# Side-chain replacements in a minibinder against Endonuclease VII

A single tryptophan, set in a helix, stands out at the site on Endonuclease VII examined here. The surrounding helices, strands and loops mix acidic side chains with aromatic, aliphatic and amide groups.

The target sequence is: MIWTKDKLWELKELYENPFNNAKEIAEHFNMSVRELYNLAHRKGFVRGTYQEFGYQKCSTCKQILEANSDNFYINKNYKNGFGYECRPCARKRRMKKYYINKDVEK

The 72-residue binder starts as: NSSGRLSERDRKMMRAMGLSDYDLAEVESDPELRGLVDEYEREAPSLNPEEKMRRLGYLVVRIRRIIRRRAQ

A model of the two together, with the target as the first chain:
């Protein structure tokens, strides 16, 4: 593939955005994932992280939410200061445990 | 003042992904950019959260590409 300035710019923007899947980026440019990583390494492109954008994925529902106290419980044992289960999922698990302890649910 | 086309959550995510408030306003007034958003809005209800975030990221890059090209 011939890499024009605009195509390379597009690849960089997609690649460095953590929300974009590397396999799908490679498919978009008609290349293998290995070729994508080799090109990115040669050009100095670095995969971004959700944390760099102020977001994280809930460990339970997999929803990507803003990493703040509104969405997650504070937990200083983690580098970003928040637990990885979102507040709604924690509440749902707590409610499910309540009903199980109160009566048998199968 | 866009009503019902993009959720406030989607707009917030698009800002986090690199669109300015000016860029978002231009989306509402530009037929090409509006068309890209309309395509997203048709697909978004059927996507799981991870797929939706990926499509939103792709949309943002397509919008930024057009705006960048026009500024040349």
């Amino acid at each position: 593939m011939i890499w024009t300035k605009d195509k390379l710019w597009e690849l960089k923007e997609l690649y460095e955005n953590p929300f974009n899947n590397a396999k799908e980026i490679a498919e978009h440019f008609n290349m293998s994932v290995r070729e994508l990583y080799n090109l990115a390494h040669r050009k100095g492109f670095v995969r971004g992280t959700y944390q760099e954008f102020g977001y994280q994925k809930c460990s339970t529902c997999k929803q990507i939410l803003e990493a703040n106290s509104d969405n997650f419980y504070i937990n200083k044992n983690y580098k970003n200061g928040f637990g990885y289960e979102c507040r709604p999922c924690a509440r749902k698990r707590r409610m499910k445990k309540y009903y199980i302890n109160k009566d048998v649910e199968k | 003042n866009s009503s019902g086309r993009l959720s406030e959550r989607d707009r917030k995510m698009m800002r986090a992904m690199g669109l300015s408030d000016y860029d978002l306003a231009e989306v509402e007034s530009d037929p090409e950019l509006r068309g890209l958003v309309d395509e997203y809005e048709r697909e978004a209800p059927s996507l799981n959260p991870e797929e939706k975030m990926r499509r939103l990221g792709y949309l943002v890059v397509r919008i930024r590409r057009i705006i960048r090209r026009r500024a040349q």

All structures and binding effects described here come from computation, and none has been measured at the bench. Each trial makes one replacement in the parent, the best design up to that point, and is judged against it. The starting design has no reliably modelled position on the target.

## M17H

The first trial replaces Met17, in binder helix 1, which has no assignable contacts as yet. The variant is expected to be a weaker binder and is set aside. It also lacks a dependable pose, so the structure offers no explanation.

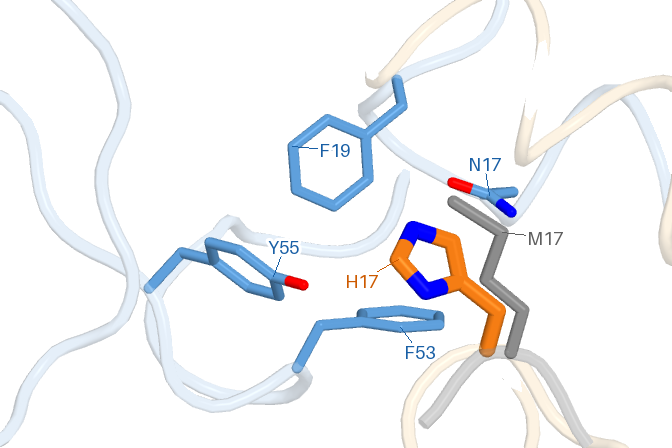
M17H near target Asn17, Phe19, Phe53 and Tyr55, with the old side chain in gray, the new one in orange and target residues in blue. The close-ups each come from a single predicted structure, whose polar contacts are dashed; some don't hold up in repeat predictions, and the text doesn't count them.

## M53Y

Met53, in binder helix 4, likewise has no defined partners. With tyrosine in its place, the design is about level by the score, and the parent stays. The ring rests against target Phe19 and Tyr55, but this aromatic contact brings no evident advantage.

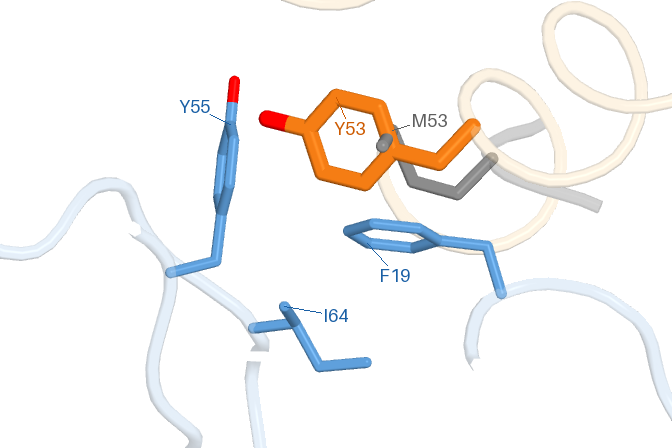
M53Y beside target Phe19, Tyr55 and Ile64.

## V61S

Serine replaces Val61 in binder helix 4, whose contacts are still undetermined. The change is predicted to destabilize the complex and is dropped. The pose remains uncertain, so the loss of hydrophobic surface is only a possible cause.

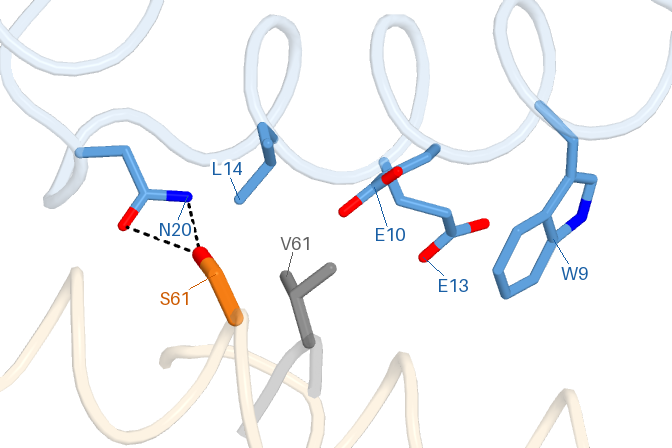
V61S with target Trp9, Glu10, Glu13 and Leu14.

## A16K

Ala16, another helix 1 residue of the binder without known partners, becomes lysine. This design is expected to be a far stronger binder and becomes the parent. It now takes a defined pose, with Lys16 lying against target Phe53. Lysine's long hydrocarbon stem can probably cover a ring that alanine cannot reach, while leaving its charged tip in water.

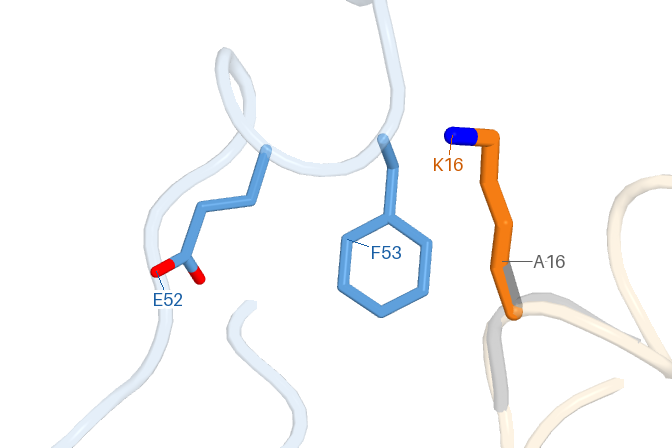
A16K near target Glu52 and Phe53, with the old binder overlaid on the new pose.

## M53L

In the new parent, binder Met53 lies against target Phe19 and Tyr55. Leucine here is superior by the score and is carried forward. It keeps both partners, and its compact, less flexible side chain may fit them at a lower cost in lost motion.

Neighbouring contacts shift too. Binder Met17 reaches target Phe19 as binder Arg54 leaves it, and binder Tyr58 moves its hydrogen bond from target Glu24 to the backbone of target Ile25.

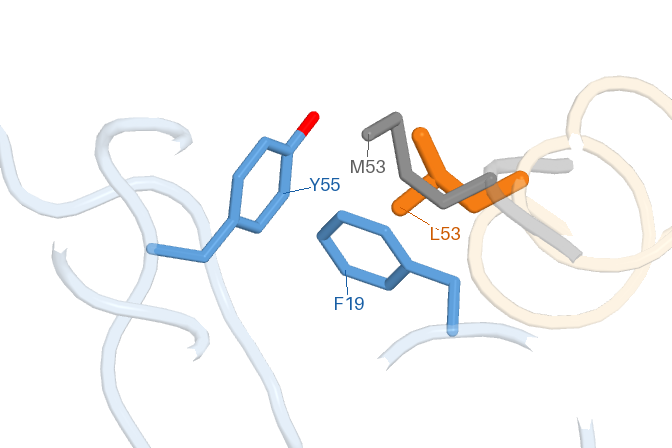
M53L alongside target Phe19 and Tyr55.

## Y58K

Besides making that backbone bond, Tyr58 in binder helix 4 nestles against target Leu14 and Asn20. Lysine is predicted to destabilize the complex, so tyrosine stays. Lys58 forms a salt bridge with target Glu24 but keeps none of the ring's contacts. An exposed ion pair seems a poor exchange for that packing.

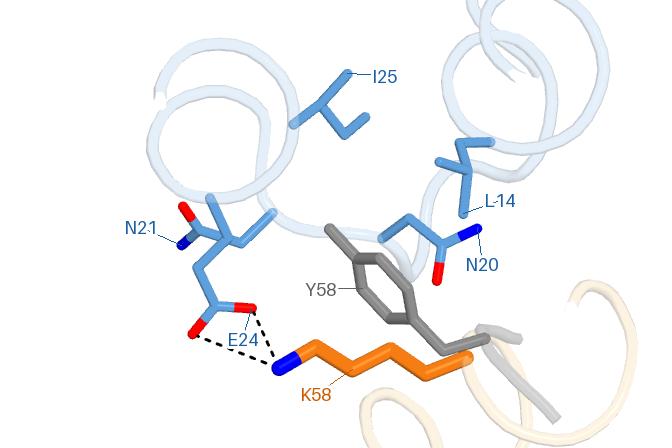
Y58K among target Leu14, Asn20, Glu24 and Ile25.

## R9H

Arg9, in binder helix 1, pairs its charge with target Glu66. Histidine leaves predicted binding essentially unchanged and is not adopted. His9 turns to target Tyr55, touching it and forming a hydrogen bond, which may roughly offset the lost salt bridge.

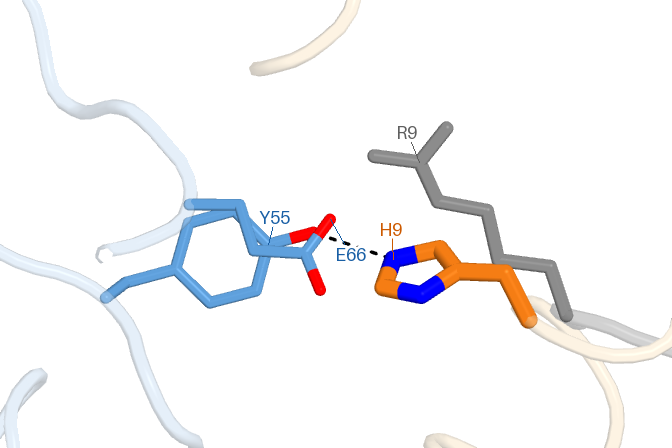
R9H with target Tyr55 and Glu66.

## R54S

Serine replaces Arg54 in binder helix 4, which forms a salt bridge with target Glu24. The result is expected to be a stronger binder and takes over as parent. Ser54 still reaches Glu24, now through a hydrogen bond. Farther along the helix, binder Val61 meets target Glu10 and binder Arg65 pairs with target Asp6. A smaller side chain may let the whole helix settle more closely.

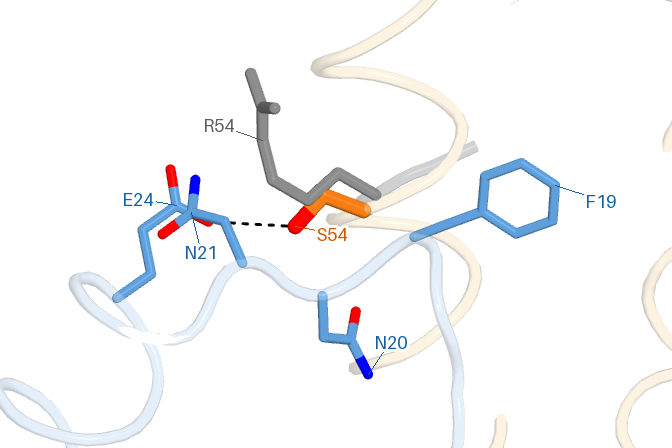
R54S near target Phe19, Asn20 and Glu24.

## R65L

Arg65, in binder helix 4, lies across target Asp6 and Trp9 and makes a salt bridge with the aspartate. By the score, leucine is neither superior nor inferior, and the parent is retained. Leu65 keeps the packing on both residues, while binder Met17 gains target Phe53. The salt bridge appears dispensable when this packing survives.

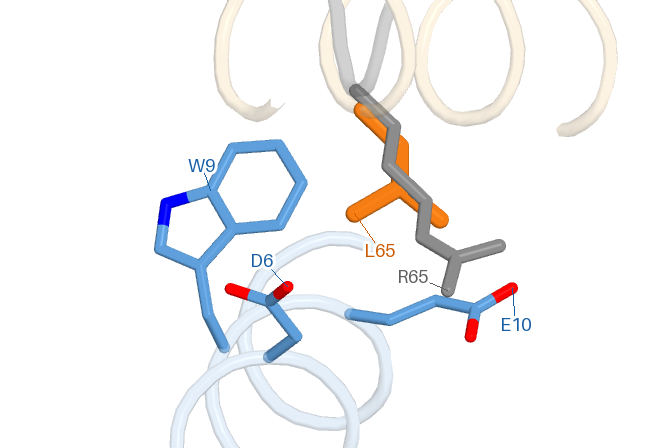
R65L beside target Asp6, Trp9 and Glu10.

## R68Y

One turn farther on, binder Arg68 also pairs with target Asp6 and leans on target Trp9. Tyrosine is predicted to destabilize the complex severely and is rejected. Tyr68 finds no lasting contact with the target, suggesting that its rigid ring cannot follow arginine's flexible path to the surface.

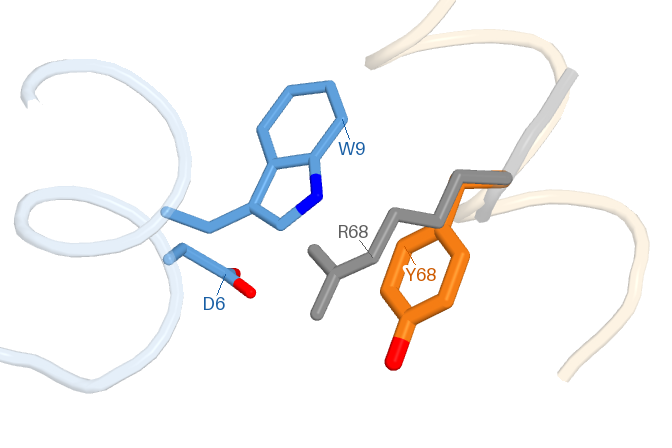
R68Y with target Asp6 and Trp9.

## S54W

Tryptophan replaces binder Ser54, the hydrogen-bond partner of target Glu24. The design is far inferior by the score, and serine remains. Trp54 preserves a hydrogen bond to Glu24 and presses against both it and target Asn20, but binder Tyr58 loses its hold on Asn20. The indole probably crowds its neighbour.

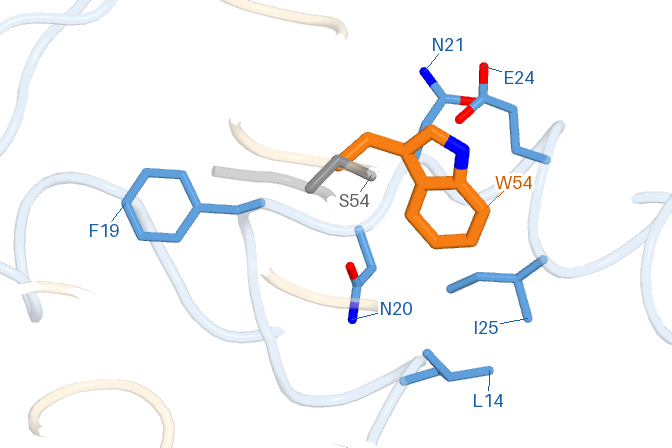
S54W among target Phe19, Asn20, Glu24 and Ile25.

## G57N

Gly57, in binder helix 4, only grazes target Leu14, Asn17 and Asn20. Asparagine is predicted to stabilize the complex, and this variant becomes the parent. Asn57 fits against target Asn17 and hydrogen-bonds to target Asn20, apparently filling a gap with an amide suited to this polar loop. The gain comes despite the loss of two links, from binder Ser54 to target Glu24 and from binder Arg68 to target Asp6.

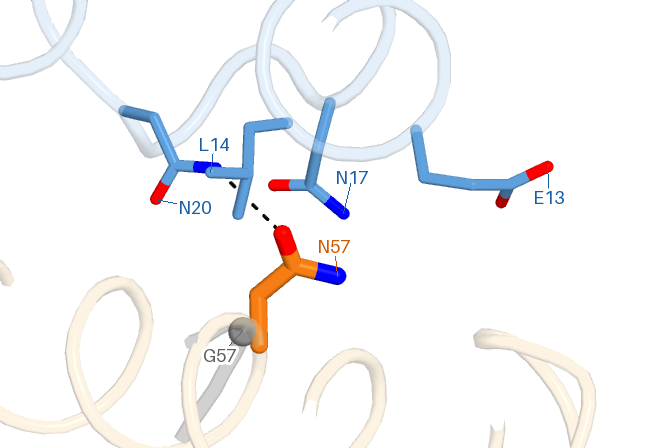
G57N near target Leu14, Asn17 and Asn20.

## K16Y

Binder Lys16, which rests on target Phe53, is changed to tyrosine. A much weaker binder is expected, and lysine is kept. Tyr16 touches target Glu52 as well as Phe53, but binder Met17 loses target Phe19 and binder Arg55 loses a salt bridge with target Glu24. The ring may shift the binder, and it also removes a positive charge near a target glutamate.

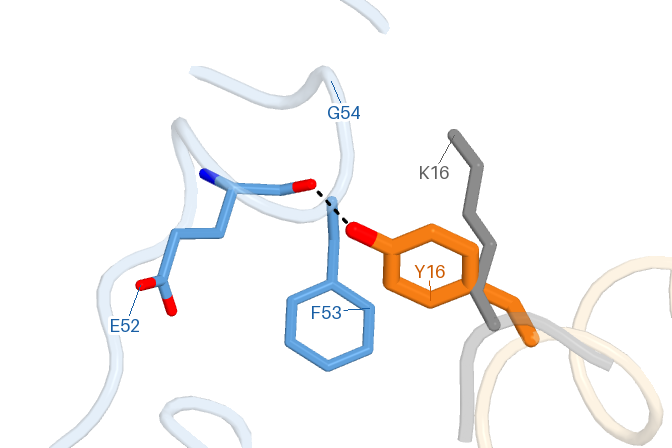
K16Y beside target Glu52, Phe53 and Gly54.

## S54Y

In the current parent, binder Ser54 touches target Phe19 and hydrogen-bonds to target Asn20. Tyrosine here is predicted to destabilize the complex greatly and is discarded. The binder can no longer be placed reliably. Together with the arginine and tryptophan results, this suggests that the position has little room.

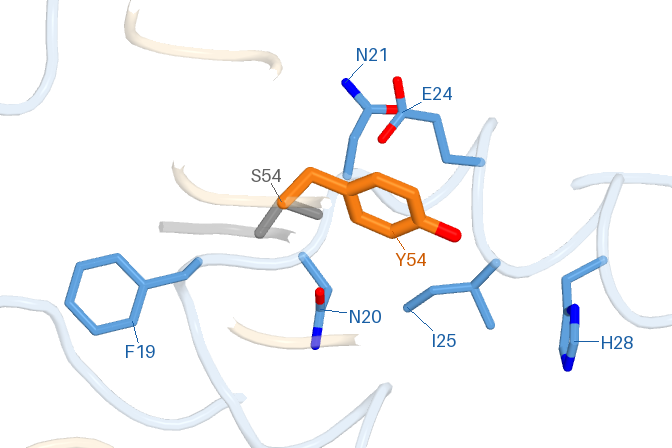
S54Y with target Phe19, Asn20, Glu24 and His28.

## Y58R

Arginine replaces binder Tyr58, which still lies against target Leu14 and Asn20. The variant is inferior by the score and is not kept. Like lysine, Arg58 abandons the packing for a salt bridge with target Glu24, and binder Arg55 loses its own bridge to that residue. The two arginines probably compete for one carboxylate.

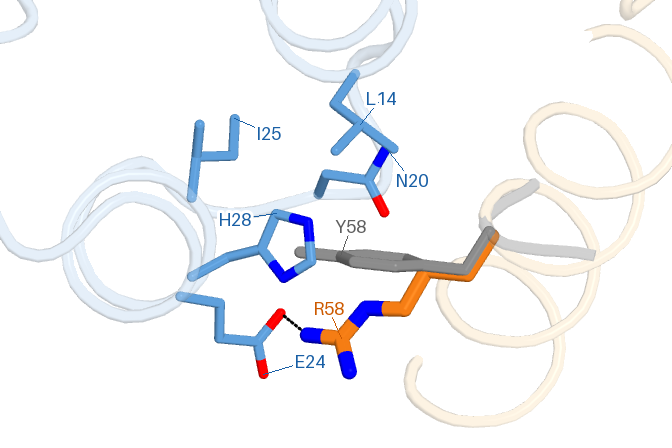
Y58R among target Leu14, Asn20, Glu24 and Ile25.

## K16F

Phenylalanine takes the place of binder Lys16, the partner of target Phe53. This design is expected to be a far weaker binder, so the parent stands. No trustworthy pose emerges. Since both rings fare badly and alanine also falls short, lysine's flexible reach, its charge or both seem to matter.

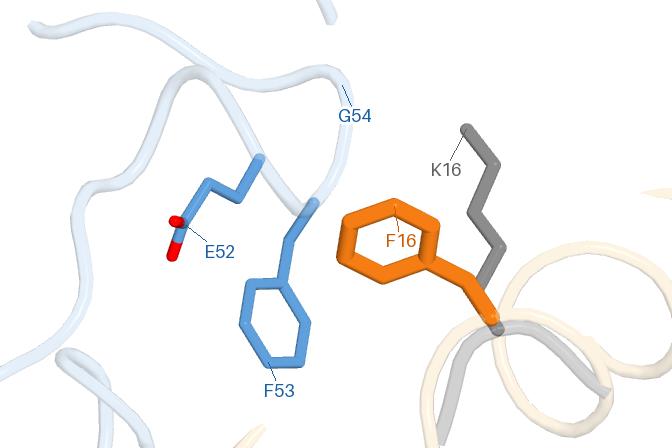
K16F near target Glu52, Phe53 and Gly54.

## R65L in the Asn57 parent

This replacement returns with binder Arg65 now touching target Asp6, Trp9 and Glu10 and forming salt bridges with both acids. Predicted stability is again about the same, and arginine stays. Leu65 holds on to Asp6 and Trp9, while binder Arg68 regains its bridge to Asp6 and binder Arg69 comes to touch the same aspartate. These neighbours may make up for the missing charge.

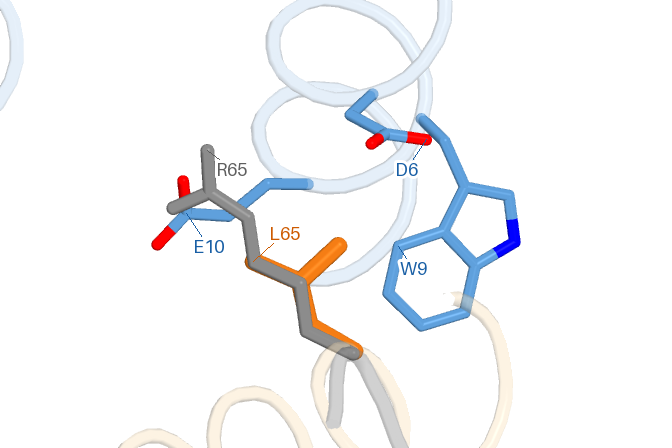
R65L alongside target Asp6, Trp9 and Glu10.

## N57H

Histidine replaces binder Asn57, which touches target Asn17 and hydrogen-bonds to target Asn20. The change is predicted to destabilize the complex sharply and is rejected. Locally the interface looks richer: His57 touches target Leu14 and Asn17 and bonds to both target asparagines, and binder Arg68 recovers its bridge to target Asp6. However, binder Met17 leaves target Phe19 and binder Arg65 leaves target Trp9. The larger ring may tilt the binder away from these aromatic residues.

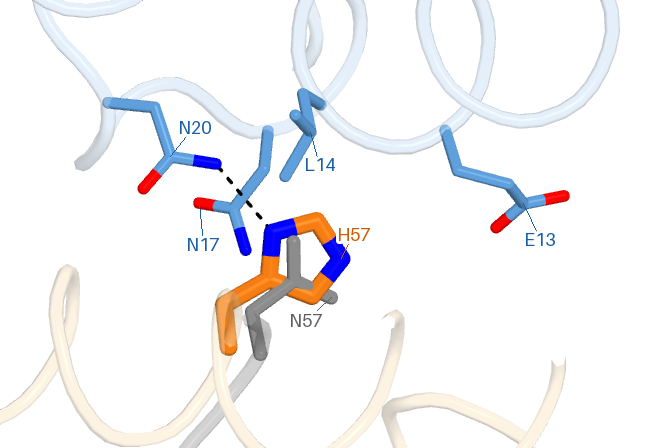
N57H with target Leu14, Asn17 and Asn20.

## R68Y in the Asn57 parent

Tyrosine is tried again at binder Arg68, whose only partner is now target Trp9. The design is far inferior by the score, leaving the parent unchanged. Once more Tyr68 makes no persistent contact. Because there is no salt bridge to lose this time, arginine's contact with the tryptophan is a likelier explanation for both results.

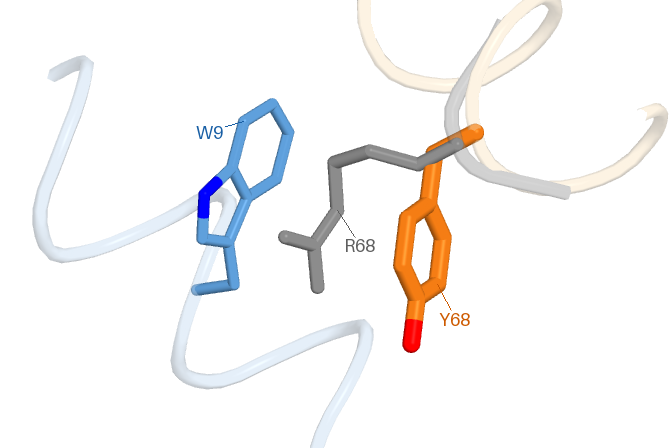
R68Y near target Trp9.

## A16K/M53L/R54S/G57N

The best design combines these four replacements. It is expected to be a far stronger binder than the starting design, and its interface is modelled with confidence.

Its sequence is: NSSGRLSERDRKMMRKMGLSDYDLAEVESDPELRGLVDEYEREAPSLNPEEKLSRLNYLVVRIRRIIRRRAQ

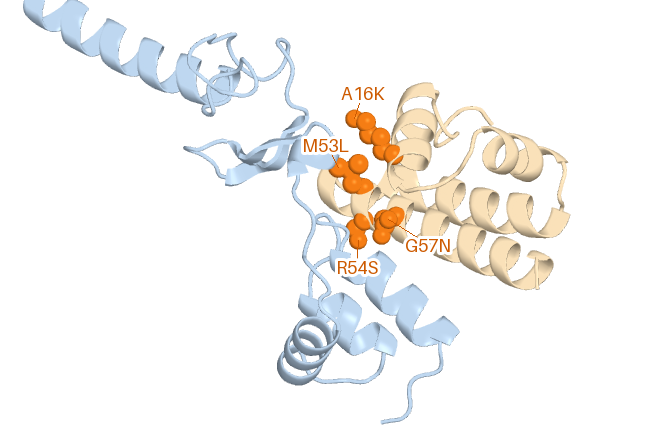
The whole final complex, with the target in pale blue, the binder in pale orange and side chains that differ from the start as orange spheres.

The predictions favor a binder that covers the target's aromatic residues with non-aromatic side chains. Binder Met13 and Lys16 cover target Phe53, binder Met17 and Leu53 meet target Phe19, and binder Met13 and Leu53 share target Tyr55. Lysine at binder position 16 gives the largest predicted gain, whereas either ring tested there is very costly.

In the middle of binder helix 4, size appears decisive. Position 54 favors a small polar side chain and position 57 a modest amide, both bonding to target Asn20. Bulky rings are best avoided at both, even when they add contacts. Position 58 favors tyrosine against target Leu14 and Asn20 over a positive charge, and position 61 favors hydrophobic valine, which sits among target Trp9, Glu10, Glu13 and Leu14.

Toward the end of that helix, binder Arg64, Arg65 and Arg68 gather around target Trp9, with Arg64 also bridging to target Glu13. The predictions favor keeping arginine at position 68, while leucine serves about as well at 65 and histidine at 9. Salt bridges thus seem the more exchangeable part of this interface, and a new one is unlikely to repay the loss of well-fitted packing.